Target, a DUF6578 domain-containing protein from Curtobacterium: MAEADDLMKVWVPRWYLEDAGLEFAKGQNVSWLVLPANAEWYKDMLGADAPTWEIDSVASDSSKMVPISGAIGDIWAIAPKFSENPVRSAVDRWPSGASAQRLDDTSNIQNLDISIHVTGFVVEVEIDS

Starting design, an 89-residue minibinder: MSENLRYLKRALIRMIKVMSKGDEEQKKELAELVKEYGDDEEALVKALAKLMKKIVERKRKSSDDEYAKFKADEFSWELEKFLKRYEEQ

The two are predicted to dock like this:
Amino acid sequence: MAEADDLMKVWVPRWYLEDAGLEFAKGQNVSWLVLPANAEWYKDMLGADAPTWEIDSVASDSSKMVPISGAIGDIWAIAPKFSENPVRSAVDRWPSGASAQRLDDTSNIQNLDISIHVTGFVVEVEIDS
Amino acid sequence: MSENLRYLKRALIRMIKVMSKGDEEQKKELAELVKEYGDDEEALVKALAKLMKKIVERKRKSSDDEYAKFKADEFSWELEKFLKRYEEQ
Repeated sequence: MAEADDLMKVWVPRWYLEDAGLEFAKGQNVSWLVLPANAEWYKDMLGADAPTWEIDSVASDSSKMVPISGAIGDIWAIAPKFSENPVRSAVDRWPSGASAQRLDDTSNIQNLDISIHVTGFVVEVEIDS
Repeated sequence: MSENLRYLKRALIRMIKVMSKGDEEQKKELAELVKEYGDDEEALVKALAKLMKKIVERKRKSSDDEYAKFKADEFSWELEKFLKRYEEQ
């Protein structure tokens, strides 16, 4: 039994949640398709809290896709701090840091202080096995 | 290789559709690109990436609307995430 890997941190983009009508709550059992996330992509925004997985928001049919099943733990709404990033591209802005607020479910997003700046969620999934 | 190209194509189409909600001219532009390049995935992906960048620039230059500027940041970051995933292959 692989008890050391019972908790996964999964990025769920807000645009995907809204477009797909995705709804979830702490304690709910879910069955998701996820892909490995590039931790370096999230590092400047989230540091050590960066997710290592992301939901398959585009139905990729990727060979790297992993089905997961488990209970939702903490849900963190993430509001990145974007600023000019001349190293990346003259026109691109880059998130260096973020505000984060905990949610009980996706129906409460509009009640958050950071609501209009939320771009996604770090969702803990406690893997069944 | 084609798996990653298909992934990027699907991501671009979906994000452009989300950003084009309520904009019938942008929806038509997307549909025409898909029709024109549909069998040439590499050419289509290049055209979709250019369209996505154009849409992001329009939102960023919408100086009267801080929400639109924030959405431009969000979608610019998502676009780069998908492009980087493609390049890592």

The target site includes an aromatic patch (Trp11, Trp41, Tyr42, Phe82, Trp94), a helix bearing Trp15 and Asp19, and a loop around Val58. The binder meets it with its first and fourth helices. All structures and binding outcomes here are computed, not measured. Substitutions are always in the binder, and the partners they touch are the target's.

## Trial 1

Do Tyr7 to Arg, Lys17 to Arg and Lys21 to Arg disrupt association? Tyr7 rests against Leu35, Val58 and Ser60; neither lysine has a steady partner.

Prediction: Yes, severely. Arg7 and Arg17 form salt bridges with Asp56 and Asp19, while binder Glu3 loses hydrogen bonds to Ser63 and binder Trp77 leaves Met45. These shifts do not clearly explain so large a drop.

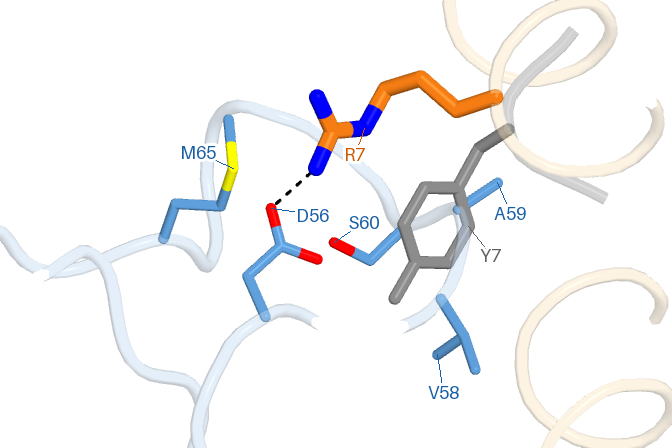
Tyr7 to Arg near target Asp56 and Ala59, with the old side chain overlaid in gray, the new in orange and target residues in blue. Throughout, dashed lines are the polar contacts of just the one model drawn; the text follows the consensus of the predictions, so the two can differ.

## Trial 2

Should Arg10 to Val, Arg14 to Phe and Arg85 to Phe leave binding intact? The arginines hydrogen-bond to target backbone; Arg14 also pairs with Asp19, and Arg85 with Glu54.

Prediction: No, it becomes far worse, with no reliable complex. Replacing three polar contacts with hydrophobic groups probably costs too much.

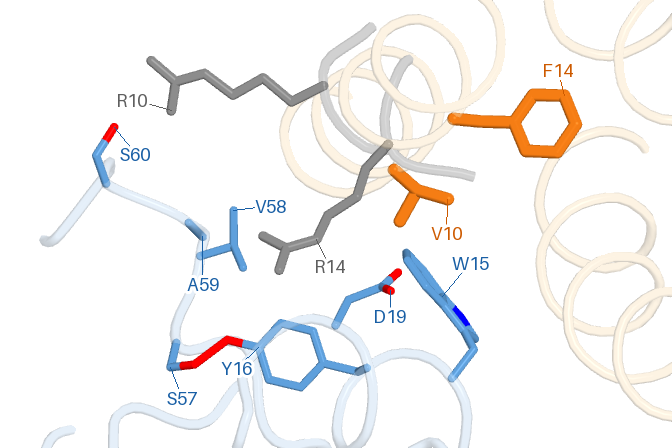
Arg14 to Phe and Arg10 to Val near target Asp19 and Ser60.

## Trial 3

Do Tyr7 to Phe and Glu74 to Asp make the binder stickier? Tyr7 touches Leu35, Val58 and Ser60; Glu74 touches Thr119.

Prediction: No, much less sticky. Its placement becomes uncertain, so contacts cannot show whether the missing hydroxyl or shorter acid matters.

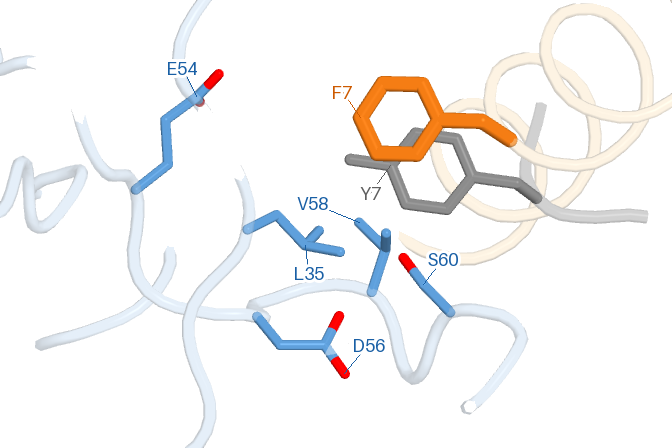
Tyr7 to Phe near target Leu35, Val58 and Ser60.

## Trial 4

What would Glu36 to Lys, Ala49 to Val, Glu78 to Tyr and Lys84 to Arg do to binding? Glu78 touches Trp15, Lys84 touches Trp41, and the others lack steady partners.

Prediction: Probably strengthen it; this becomes the current lead. Tyr78 lies against Pro13 and Trp15 and hydrogen-bonds to Trp11 and the Thr119 backbone. A ring with a polar tip plausibly suits this spot, though no substitution is tested alone.

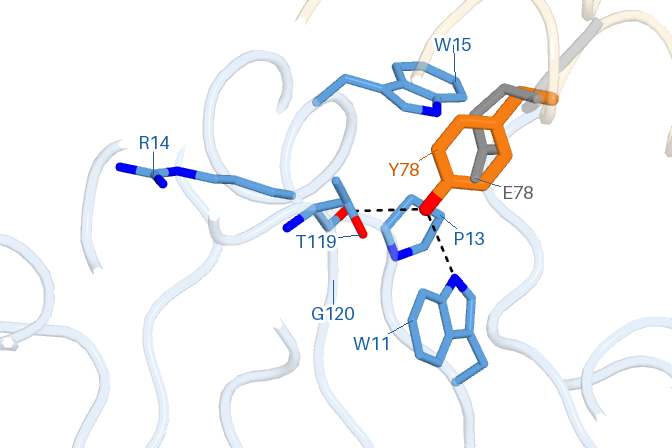
Glu78 to Tyr among target Trp11, Pro13, Trp15 and Thr119.

## Trial 5

Are Ala11 to Ile, Ala43 to Glu and Tyr78 to Glu bad news for binding? Ala11 grazes Val58, Ala43 has no steady partner, and Tyr78 spans Trp11, Pro13, Trp15 and Thr119.

Prediction: Yes, very bad news: no dependable arrangement emerges. Losing the tyrosine's ring and hydrogen bonds is a likely contributor.

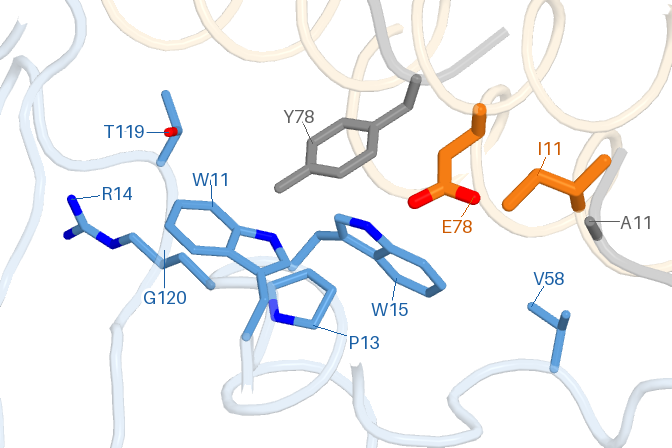
Tyr78 to Glu and Ala11 to Ile near target Trp11, Trp15 and Val58.

## Trial 6

Do Met15 to Trp, Asp73 to Tyr, Phe75 to Ala and Trp77 to Phe disrupt association? Met15 and Phe75 touch target Trp15, Asp73 touches Phe82 and Arg93, and Trp77 sits in the aromatic patch.

Prediction: Yes, greatly. Tyr73 reaches Pro80 and His117, but Ala75 loses contact and Phe77 misses Tyr42, Trp94 and Pro95. Smaller side chains probably cover these surfaces less well.

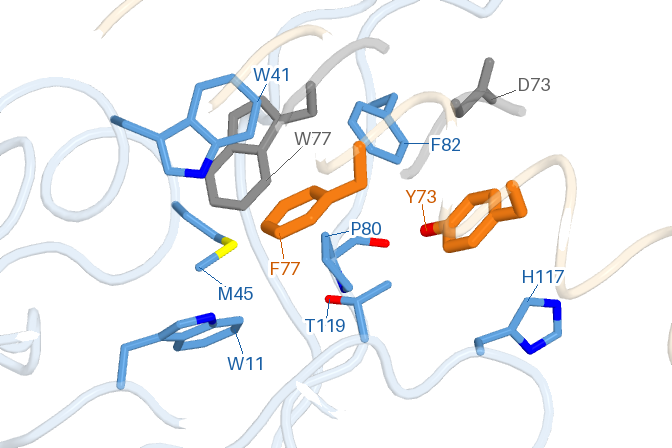
Trp77 to Phe and Asp73 to Tyr near target Trp41, Phe82 and His117.

## Trial 7

Should Ala11 to Ile, Lys17 to Arg and Lys71 to Asn change binding? Ala11 only brushes Val58, and the lysines lack steady partners.

Prediction: Yes, for the better, and all three join the current lead. Ile11 nestles against Trp15 and Val58, and Arg17 pairs with Asp19. Both plausibly help, although each also appears in an earlier losing combination.

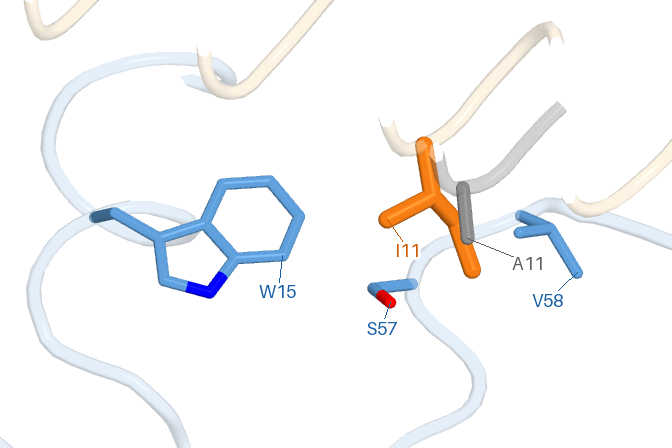
Ala11 to Ile beside target Trp15 and Val58.

## Trial 8

Do Arg60 to Met, Phe70 to Tyr, Arg84 to Tyr and Arg85 to Gln make the binder stickier? Arg60 pairs with Asp92 near like-charged Arg93, Phe70 touches Phe82 and His117, Arg84 touches Trp41, and Arg85 pairs with Glu54.

Prediction: No, less sticky. Both salt bridges disappear and Tyr70 loses Phe82, which may outweigh relieving the repulsion from Arg93.

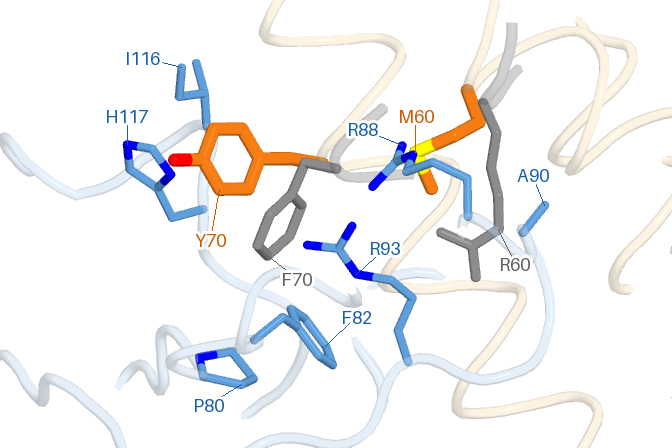
Phe70 to Tyr and Arg60 to Met near target Phe82, Arg93 and His117.

## Trial 9

What would Arg17 to His, Arg60 to Asn, Asp73 to Arg and Lys81 to His do to binding? The old residues pair with Asp19, Asp92, Arg93 and Glu54, respectively.

Prediction: Probably weaken it greatly, leaving no convincing fit. Four charge pairs are undone, and Arg73 would presumably repel target Arg93.

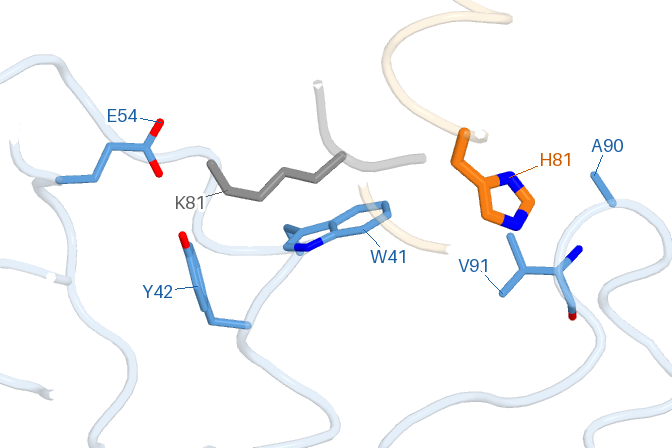
Lys81 to His near target Trp41, Tyr42 and Glu54.

## Trial 10

Are Glu74 to Val and Trp77 to Phe bad news for binding? Glu74 touches Thr119, while Trp77 reaches across the aromatic patch.

Prediction: Yes, very bad news. Val74 adds Phe82, but Phe77 loses Trp11, Tyr42, Met45 and Thr119. Again, a single ring seems too small here.

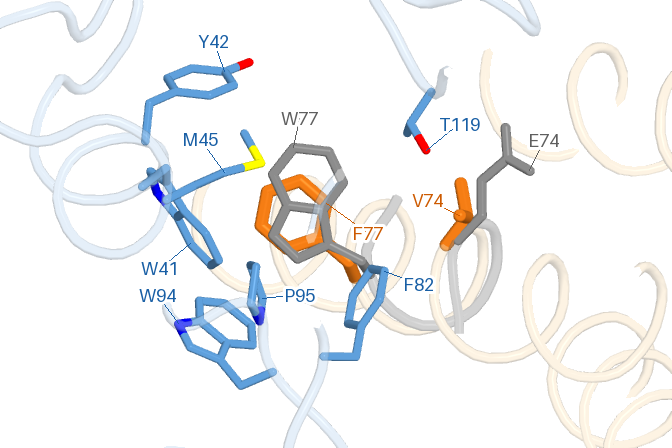
Trp77 to Phe and Glu74 to Val near target Trp41, Phe82 and Thr119.

## Trial 11

Do Tyr7 to Arg and Arg14 to Gly disrupt association? Tyr7 touches Val58 and Ser60 and hydrogen-bonds to Asp61; Arg14 engages Asp19 and the Ser57 backbone.

Prediction: No, association is promoted, and this becomes the current lead. Arg7 pairs with Asp56, hydrogen-bonds to Ser60 and lies along Val58 and Met65. Gly14 makes little contact, but binder Arg17 still serves Asp19. Unlike in trial 1, Arg7 comes without Arg14, which may reduce crowding of positive charges.

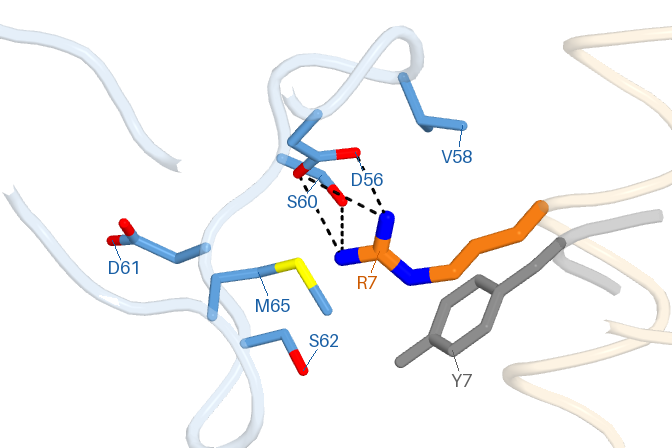
Tyr7 to Arg near target Asp56, Val58, Ser60 and Met65.

## Trial 12

Should Arg7 to Phe, Gly14 to Arg, Arg17 to Ser and Arg84 to Lys leave binding intact? Arg7 pairs with Asp56, Arg17 with Asp19, Gly14 skims Trp15 and Asp19, and Arg84 touches Trp41.

Prediction: No, it worsens. Arg14 takes over Asp19 and Lys84 keeps Trp41, but Phe7 touches only Ser60. The lost polar grip on the loop probably matters.

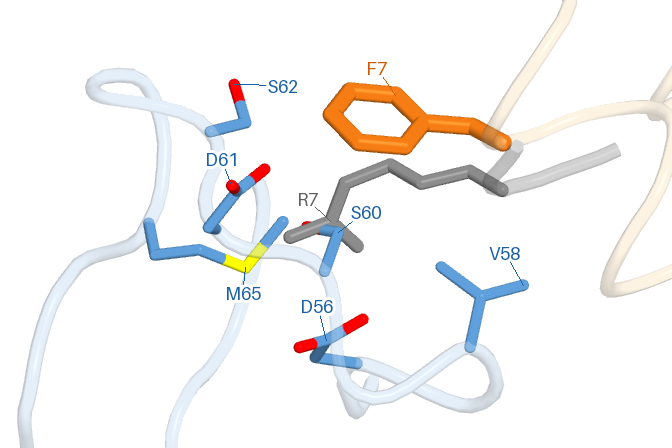
Arg7 to Phe near target Asp56 and Ser60.

## Trial 13

Do Gly14 to His, Met15 to Asp, Trp77 to Met and Glu80 to Met make the binder stickier? Gly14 and Met15 adjoin target Trp15, Trp77 fills the aromatic patch, and Glu80 touches Trp41.

Prediction: No, far less sticky, and the binder's position is unresolved. Removing the large ring and putting charge against target Trp15 are both plausible causes.

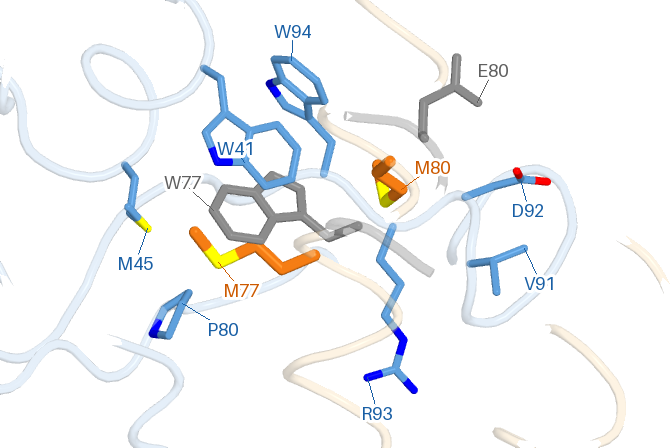
Trp77 to Met and Glu80 to Met near target Trp41 and Trp94.

## Trial 14

What would Met15 to Leu, Val18 to Ile and Glu74 to Asp do to binding? Met15 and Val18 touch target Trp15, Val18 also meets Asp19, and Glu74 touches Thr119.

Prediction: Probably weaken it sharply. Ile18 trades Trp15 for Glu18. Asp74 hydrogen-bonds to Thr119, while binder Trp77 loses that residue and binder Tyr78 loses its bond to Trp11. Small changes may thus unsettle neighboring anchors.

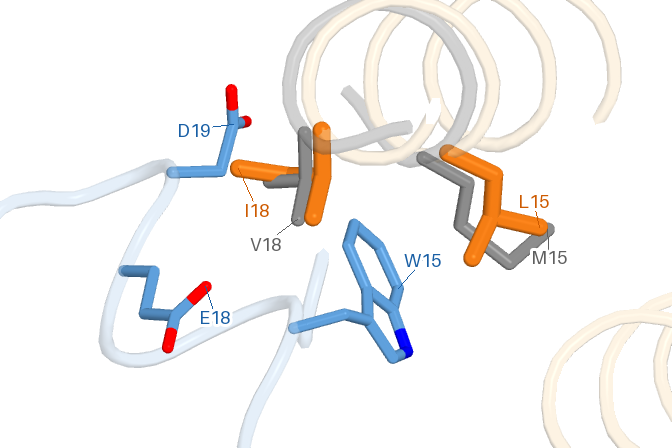
Val18 to Ile and Met15 to Leu near target Trp15, Glu18 and Asp19.

## Trial 15

Are Asp73 to Glu and Glu74 to Gln bad news for binding? Asp73 pairs with Arg93 and touches Phe82; Glu74 touches Thr119.

Prediction: Yes, very bad news, with no trustworthy docking. Exact length or charge may matter here, but no contacts are available to explain it.

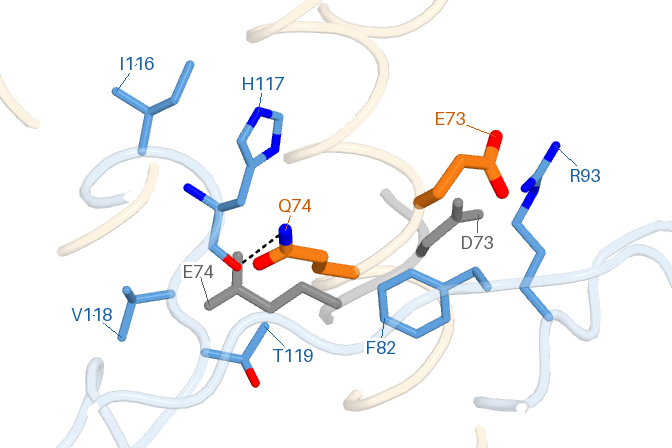
Glu74 to Gln and Asp73 to Glu near target Phe82, Arg93 and Thr119.

## Trial 16

Do Lys81 to Val and Arg85 to Pro disrupt association? Both old residues pair with Glu54; Lys81 also touches Trp41 and Tyr42, and Arg85 meets Leu35 and Pro36.

Prediction: Yes, severely. The replacements reach only Trp41. Glu54 loses both partners, and proline probably distorts the binder's helix.

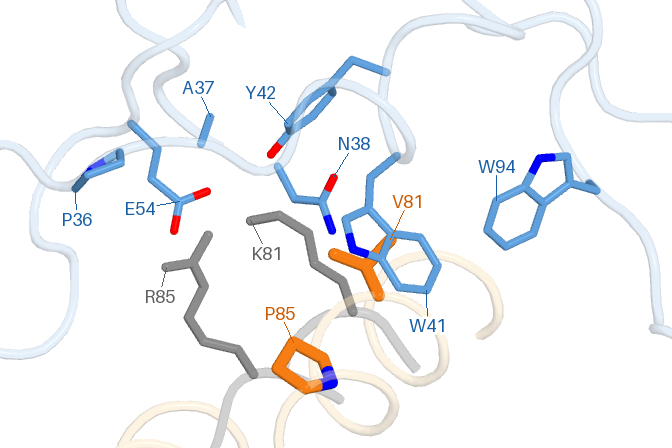
Lys81 to Val and Arg85 to Pro near target Trp41 and Glu54.

## What this target wants

The best design combines trials 4, 7 and 11, and its predicted binding is far better than the start's: MSENLRRLKRILIGMIRVMSKGDEEQKKELAELVKKYGDDEEALVKALVKLMKKIVERKRKSSDDEYAKFNADEFSWYLEKFLRRYEEQ

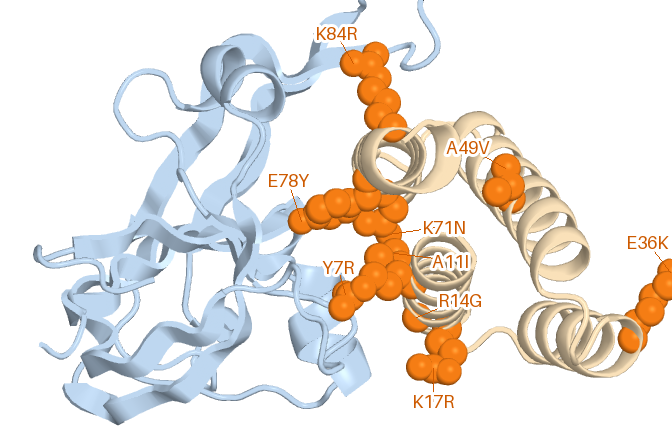
The final complex, target in pale blue and binder in pale orange, with changed side chains as orange spheres.

The predictions favor a large aromatic core on the binder's fourth helix: Trp77 in the aromatic patch, and Tyr78 hydrogen-bonding to target Trp11 and Thr119. Binder Ile11, Met15, Val18, Phe75 and Phe82 supply hydrophobic cover for target Trp15.

Around this core they favor matched charges: binder Arg7 (alongside Gly14) for target Asp56, Arg17 for Asp19, Asp73 for Arg93, and Lys81 and Arg85 for Glu54.

They disfavor shrinking Trp77, removing Tyr78, stripping the charges facing Glu54, and even conservative changes to Asp73 or Glu74. Because substitutions always come in groups, each single-position preference remains an inference.